User: The target is a LysR family transcriptional regulator from Pseudodesulfovibrio.

Target sequence: MAPQPPTMRMHLWLETGEGVLFGMGRLMLLREIERHGSLKAAAAELGMSYRGAWGKIKKTEELLGTDLIDRGNCRRSGASLTPFAHELVMQFTQWFREVEDFALLSSRRYLPFVPDKFSEDMSLAQHDMPD

Starting binder: SIEEIIKVLKELRKEVDIDIHLLDYEKLIARRRAKEQGDKEAKIAAKILKIIIDTLEKIKRILEKIIKKLKEALQ

Predicted starting complex, target first:
Amino acid sequence: MAPQPPTMRMHLWLETGEGVLFGMGRLMLLREIERHGSLKAAAAELGMSYRGAWGKIKKTEELLGTDLIDRGNCRRSGASLTPFAHELVMQFTQWFREVEDFALLSSRRYLPFVPDKFSEDMSLAQHDMPD
Amino acid sequence: SIEEIIKVLKELRKEVDIDIHLLDYEKLIARRRAKEQGDKEAKIAAKILKIIIDTLEKIKRILEKIIKKLKEALQ
């Protein structure tokens, strides 16, 4: 059988002088918050401590100057994404897909082989087009 | 100078933060493999990554404390 092609890996994130602003990990955290309605449940699903997950969200909110989570009275039970966070998740996901597709397409011009897409990014980035 | 030291420490804190970010994503992938595919190696990798990430988080907090103390010393 023919040898398997290599798989292209890429990671997309934005940073400031203070560190990571937003990237694929925080994208997944926001999606799990939306799915579970709870930061605690989202963190548990992703194997993050609650404090760690909270810290990541708060840092991004601080750097952007706007809220990502609508918790009402802060820390109990329910949490949902703000309209801004909802848009950020959707647009960042689409941006990643377009960049990934272009990187795969353009690789044919420069590489002596055609790499495969990393399917587990697609699984983690499960689109929620109906949002 | 104290100002130069603060700048270097902030850059180090940023580098540590980026490492945490990259490793967190790899841990997410490993956790999913362990859960969905029964991948025993991925389960071990996720546990090791958690330990490394937790250690880096501690280092980042130490850097934050040092930066804060140095900024206070400038006052």
């Amino acid at each position: 059988m023919a040898p398997q092609p290599p798989t292209m890996r890429m990671h997309l994130w934005l940073e400031t002088g203070e560190g990571v602003l937003f990237g694929m990990g925080r994208l997944m955290l926001l999606r799990e918050i939306e799915r579970h309605g709870s930061l605690k449940a989202a963190a548990a699903e992703l194997g993050m401590s609650y404090r760690g997950a909270w810290g990541k969200i708060k840092k991004t909110e601080e750097l952007l100057g706007t809220d990502l989570i609508d918790r009402g009275n802060c820390r109990r039970s329910g949490a949902s994404l703000t309209p801004f966070a909802h848009e950020l998740v959707m647009q960042f996901t689409q941006w990643f897909r377009e960049v990934e597709d272009f990187a795969l397409l353009s690789s044919r011009r420069y590489l002596p082989f055609v790499p495969d897409k990393f399917s587990e990014d697609m699984s983690l980035a499960q689109h929620d087009m109906p949002d | 100078s104290i100002e130069e030291i603060i700048k270097v420490l902030k850059e180090l804190r940023k580098e540590v933060d980026i490492d945490i970010h990259l490793l967190d994503y790899e841990k997410l992938i490993a956790r999913r493999r362990a859960k969905e595919q029964g991948d025993k190696e991925a389960k071990i990798a996720a546990k090791i990554l958690k330990i490394i990430i937790d250690t880096l988080e501690k280092i980042k907090r130490i850097l934050e404390k040092i930066i804060k103390k140095l900024k206070e010393a400038l006052q």

Model: None of the binders here has been made or tested, so all structures and binding effects are predictions.

User: What happens with threonine in place of the binder's Lys14 and glutamine in place of its Asp24?

Model: Predicted binding is reduced, so the starting binder remains the working design. In the first helix, Lys14 and Asp24 form salt bridges with the target's Glu15 and Lys56. Thr14 instead hydrogen-bonds to the target's Gly17 backbone, and Gln24 simply rests against Lys56. Losing the charge pairs probably hurts, though their shares cannot be separated.

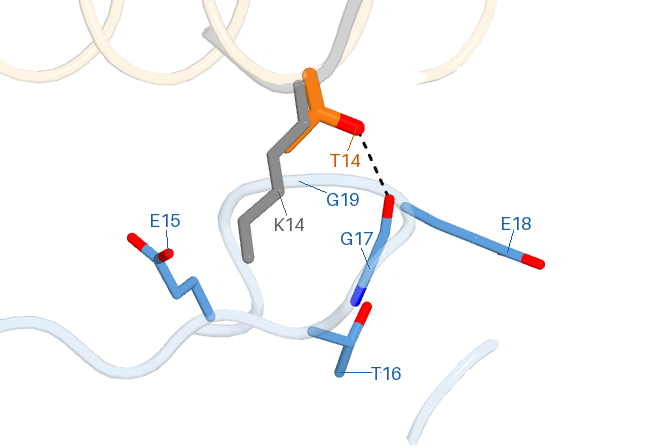
Threonine in place of Lys14 near the target's Glu15, Thr16 and Gly17, with the old side chain gray, the new one orange and target residues blue. Only one of the repeated predictions is pictured each time, with dashes for its possible hydrogen bonds; a bond that most other predictions lack is treated as absent in the text.

User: And methionine in place of Lys27?

Model: This variant comes out ahead in the prediction and becomes the working design. Lysine hydrogen-bonds to the backbone of the target's Gly47, whereas methionine lies against that residue. Glycine leaves the backbone exposed, which may suit a flexible, nonpolar neighbor.

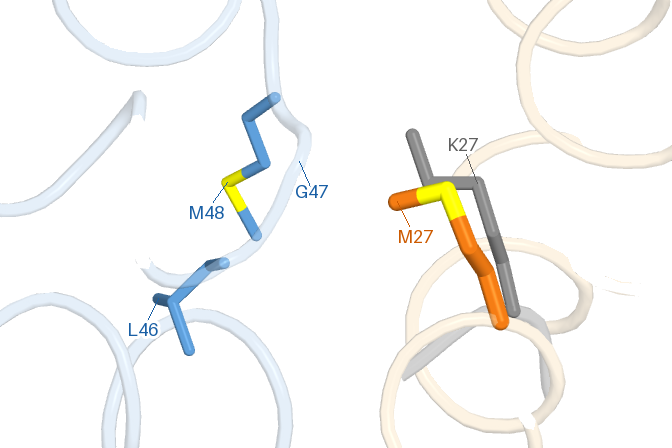
Methionine in place of Lys27, with the target's Leu46, Gly47 and Met48.

User: What about isoleucine in place of Leu28?

Model: Predicted affinity increases, and the mutation is kept. Both side chains touch the target's Met28 and Leu46, but the binder's Tyr25 now also reaches Met28, and its Arg32 pairs with the target's Glu32. The different branching may help these neighbors settle.

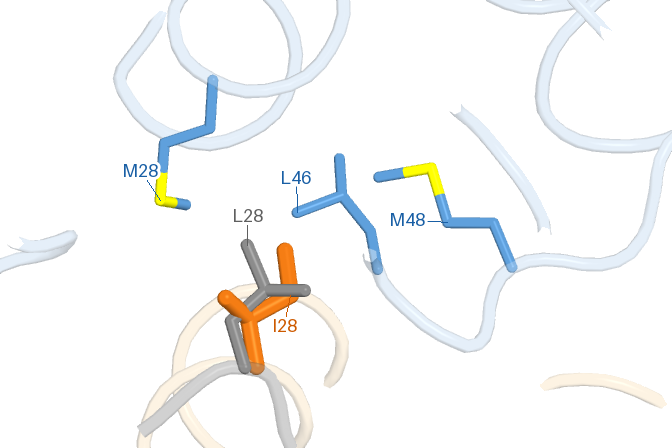
Isoleucine in place of Leu28, with the target's Met28, Leu46 and Met48.

User: Histidine in place of Leu22, with isoleucine in place of Gln37?

Model: Predicted binding is unchanged, so neither is adopted. His22 keeps leucine's contacts with the target's His11 and Trp13 and adds a hydrogen bond to His11, while the binder's Arg32 leaves the target's Met122. Neither residue at position 37 engages the target consistently.

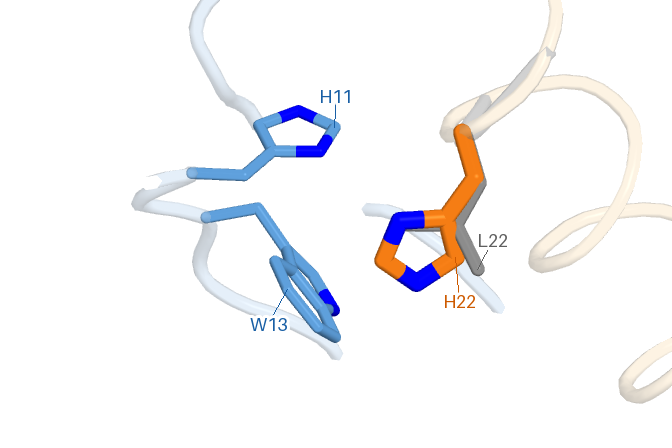
Histidine in place of Leu22, with the target's His11 and Trp13.

User: How about phenylalanine in place of Ile18 and asparagine in place of Glu57?

Model: The pair is predicted to be damaging and is dropped. Phe18 presses against the target's Glu15 and Val20, which isoleucine only grazes, but the binder's Lys14 loses its hold on the target's Glu15, Thr16 and Gly17, perhaps through crowding. In the second helix, neutral Asn57 gives up a salt bridge to the target's Lys56. Either could be responsible.

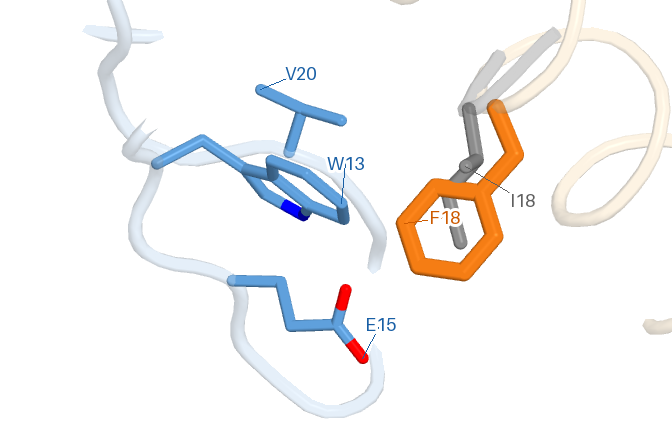
Phenylalanine in place of Ile18, with the target's Trp13, Glu15 and Val20.

User: Tryptophan in place of Tyr25, together with histidine in place of Arg32?

Model: This variant is predicted to bind better and becomes the working design. Trp25 meets the same target residues as tyrosine: His11, Met24, Met28 and Met122. His32 trades arginine's links to the target's Glu32 and Ser123 for a hydrogen bond to its Asp121 backbone, staying against Met122. A larger ring may cover the methionine-rich patch better, but neither mutation is seen alone.

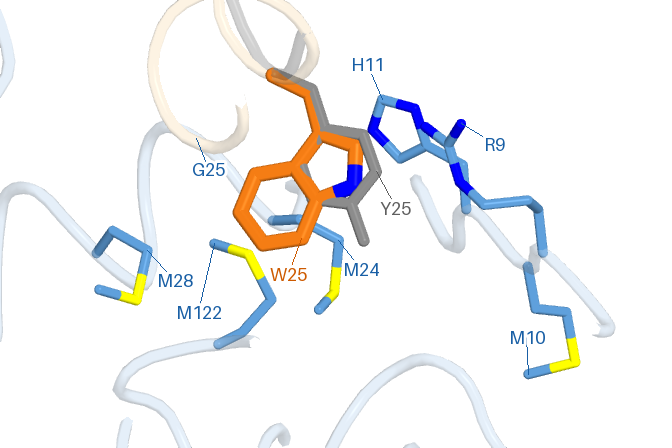
Tryptophan in place of Tyr25, with the target's His11, Met24, Met28 and Met122.

User: What does asparagine in place of His32 do?

Model: It is predicted to be tolerated, though His32 stays. Asparagine loses the contacts with the target's Asp121 and Met122 at no apparent cost, suggesting that they contribute little.

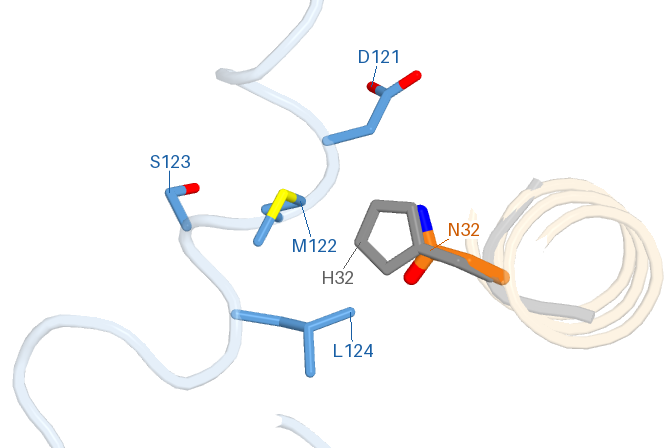
Asparagine in place of His32, with the target's Asp121 and Met122.

User: And histidine in place of Trp25, plus tyrosine in place of Arg31?

Model: Predicted affinity decreases, and both are discarded. The smaller His25 hydrogen-bonds to the target's Asp121 but no longer reaches its Met28 or Met122. Arg31 hydrogen-bonds to the target's backbone at Ala44, Glu45 and Leu46, while tyrosine keeps only the Ala44 bond. Arginine's multiple donors plausibly suit the carbonyls at this helix end, although either loss could explain the result.

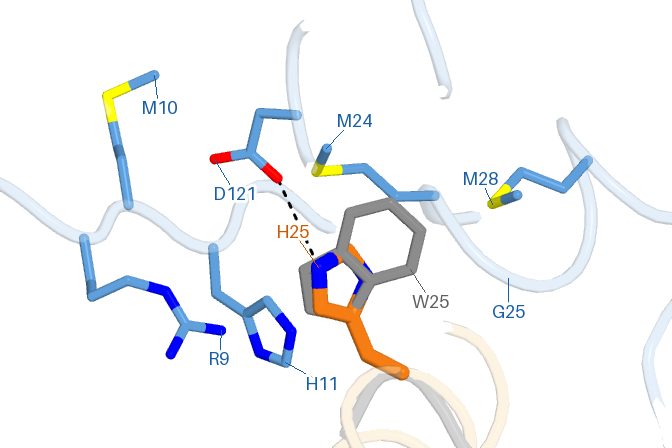
Histidine in place of Trp25, with the target's His11, Met24, Met28 and Asp121.

User: Arginine in place of Asp17?

Model: Predicted binding is greatly reduced, so Asp17 stays. Aspartate hydrogen-bonds to the backbone of Val20 in a target loop. Arginine bonds to the target's Glu18 backbone instead and brings positive charge near its Lys59. The binder's Arg13 and Lys14 also lose their links to Glu18 and Thr16, suggesting that the grip on the whole loop is disturbed.

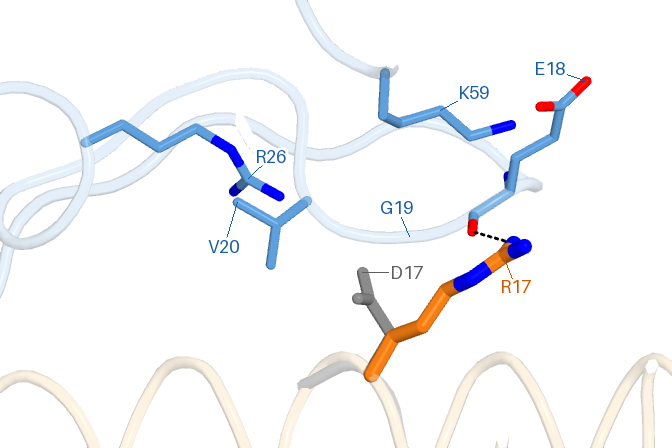
Arginine in place of Asp17, with the target's Glu18, Val20 and Lys59.

User: What about asparagine in place of His21 and lysine in place of Gln37?

Model: Together they are predicted to be advantageous, and both join the working design. His21 hydrogen-bonds to the target's His11 and touches its Trp13, Val20 and Gly23, while Asn21 retains only Val20. Position 37 still has no lasting partner. The binder's Ile28 picks up the target's Met28, but the contacts do not clearly explain the gain.

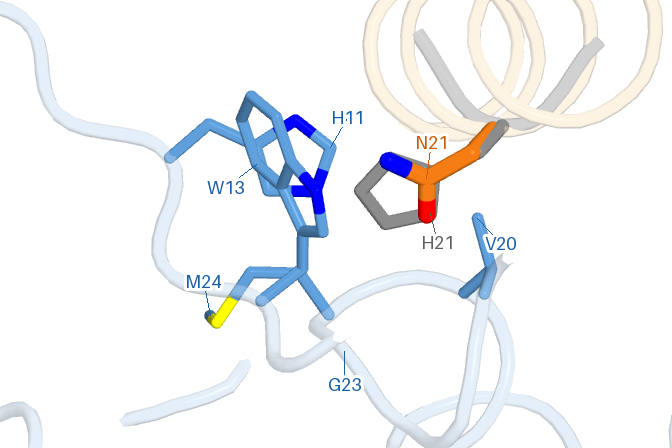
Asparagine in place of His21, with the target's His11, Trp13, Val20 and Gly23.

User: Asparagine in place of Ile18, with tyrosine in place of Trp25?

Model: This variant comes out behind in the prediction and is set aside. Asn18, like isoleucine, only skims the target's Trp13, Glu15 and Val20. Tyr25 loses tryptophan's contact with the target's Met28, and the binder's Lys14 releases the target's Thr16 and Gly17. Less nonpolar surface at either position could be the cause.

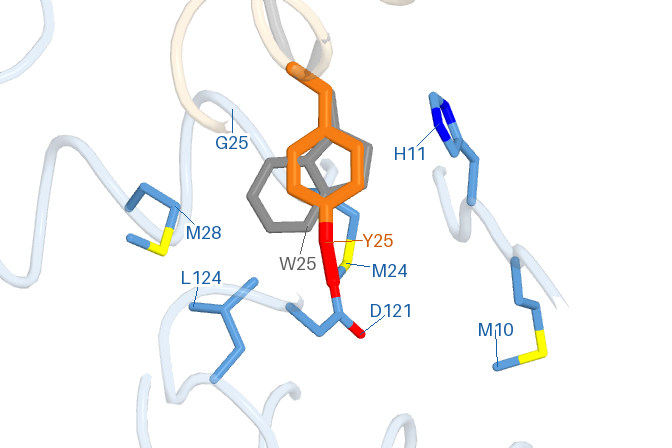
Tyrosine in place of Trp25, with the target's His11, Met24 and Met28.

User: Phenylalanine in place of Asp54?

Model: Predicted affinity holds level, and Asp54 is retained. This second-helix aspartate only brushes the target's Ser49, and the ring finds no stable partner, so the position seems peripheral.

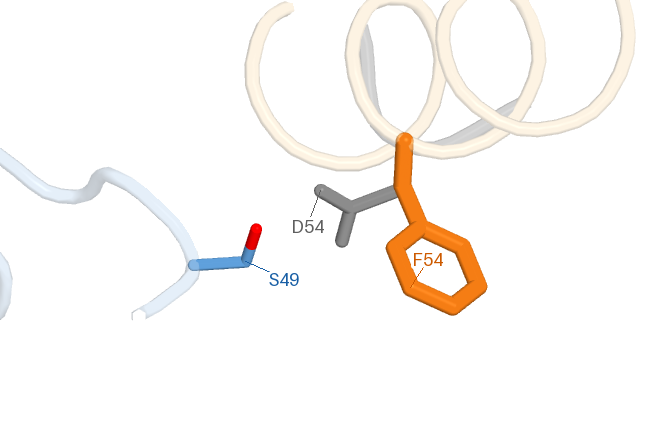
Phenylalanine in place of Asp54, with the target's Ser49.

User: And phenylalanine in place of Asp17?

Model: It is predicted to bind much worse and is not kept. The ring lies against the target's Gly19 but cannot replace the hydrogen bond to Val20, and the binder's Lys14 again lets go of Thr16. Both replacements are bulky and lose the same bonds, so this site appears to need a small hydrogen-bond acceptor.

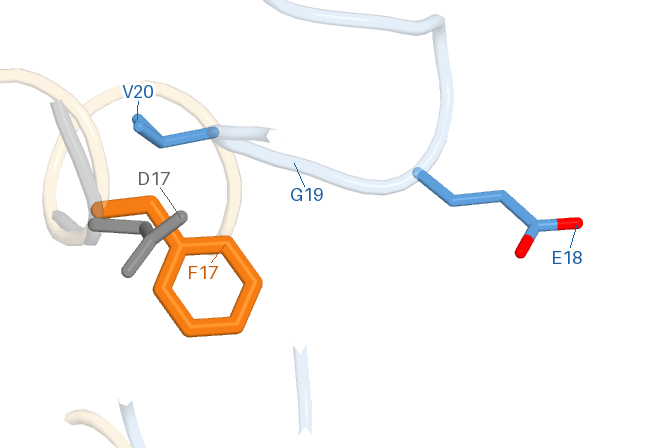
Phenylalanine in place of Asp17, with the target's Gly19 and Val20.

User: What about tyrosine in place of Lys60?

Model: The prediction shows no real change, so Lys60 stays. Lysine has no persistent partner on the target, and tyrosine only grazes the target's Lys59, probably too lightly to matter.

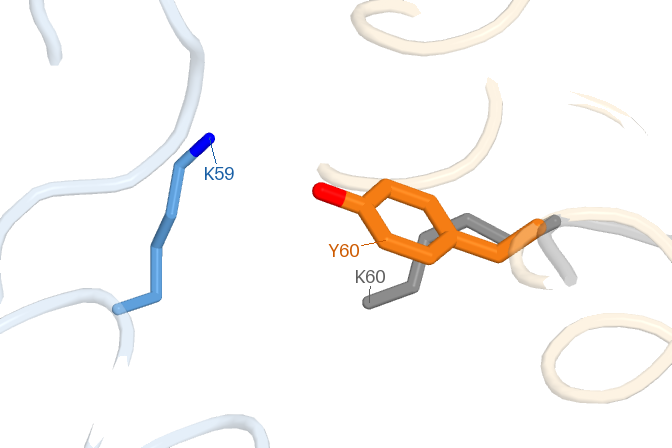
Tyrosine in place of Lys60, with the target's Lys59.

User: Glycine in place of Met27?

Model: Predicted affinity decreases, and methionine is kept. Glycine gives up the contacts with the target's Gly47 and Met48, and the binder's Arg31 loses its bond to the target's Leu46 backbone. This fits a need for nonpolar bulk here, though glycine may also loosen the helix.

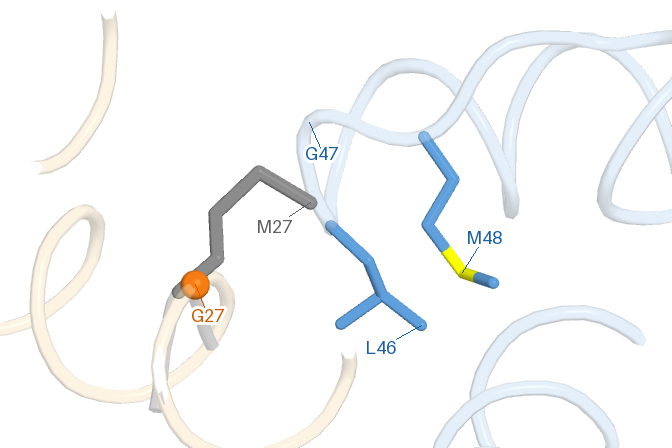
Glycine in place of Met27, with the target's Leu46, Gly47 and Met48.

User: Lysine in place of Arg13?

Model: The mutation is predicted to be tolerated but is not carried forward. Arginine's salt bridge with the target's Glu18 disappears, and lysine sits near the like-charged Lys59 of the target. That bridge therefore seems dispensable.

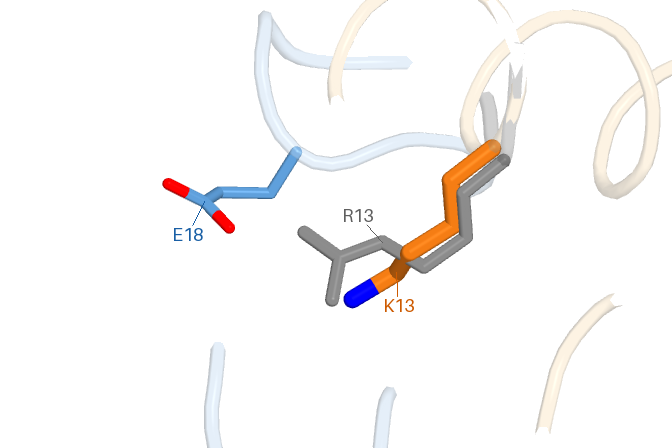
Lysine in place of Arg13, with the target's Glu18.

User: And asparagine in place of Lys37?

Model: Predicted binding is unchanged, and Lys37 remains. Neither residue holds on to the target. This hints that Asn21 mattered more in the earlier pair, without proving it.

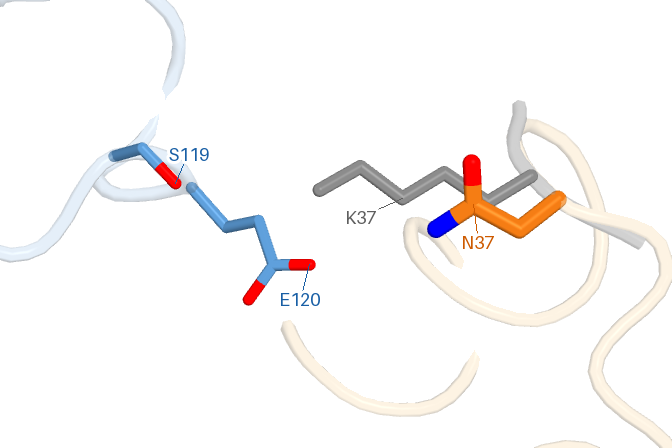
Asparagine in place of Lys37, with the target's Ser119 and Glu120.

User: Which design is best overall?

Model: The working design carrying Asn21, Trp25, Met27, Ile28, His32 and Lys37. It is predicted to bind far better than the starting binder, with a confidently modelled interface.

Its sequence: SIEEIIKVLKELRKEVDIDINLLDWEMIIARHRAKEKGDKEAKIAAKILKIIIDTLEKIKRILEKIIKKLKEALQ

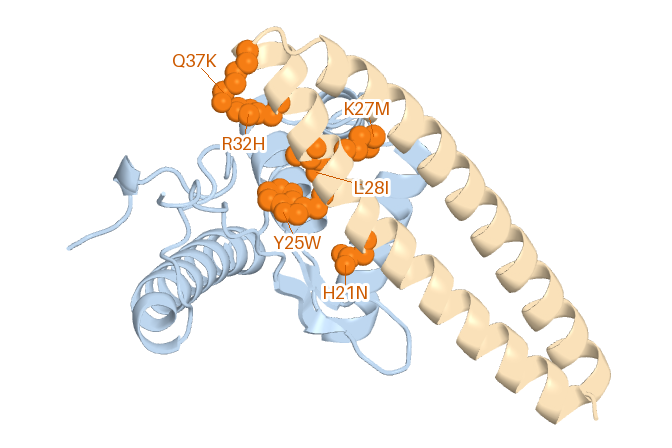
The whole final complex, with the target pale blue, the binder pale orange and side chains that differ from the start as orange spheres.

User: What does this target want from a binder?

Model: The predictions favor a first helix that combines polar anchors with a nonpolar center. The clearest preference is for aspartate at binder position 17, bonded to the target's Val20 backbone. They also favor methionine at 27, against the target's Gly47 and Met48, and isoleucine at 28, against its Met28, Leu46 and Met122.

Other preferences rest on paired mutations and are less certain. These are a large aromatic at 25 over the target's methionines, a small polar residue at 21, and arginine at 31 for the target's backbone from Ala44 to Leu46. The same caution applies to charge pairs joining the binder's Lys14 to the target's Glu15, and the binder's Asp24 and Glu57 to the target's Lys56.

Binder positions 13, 32, 37, 54 and 60 tolerate the single changes tried. The predictions argue against bulky residues at 17, removing the side chain at 27, and giving up the salt bridges to the target's Glu15 and Lys56.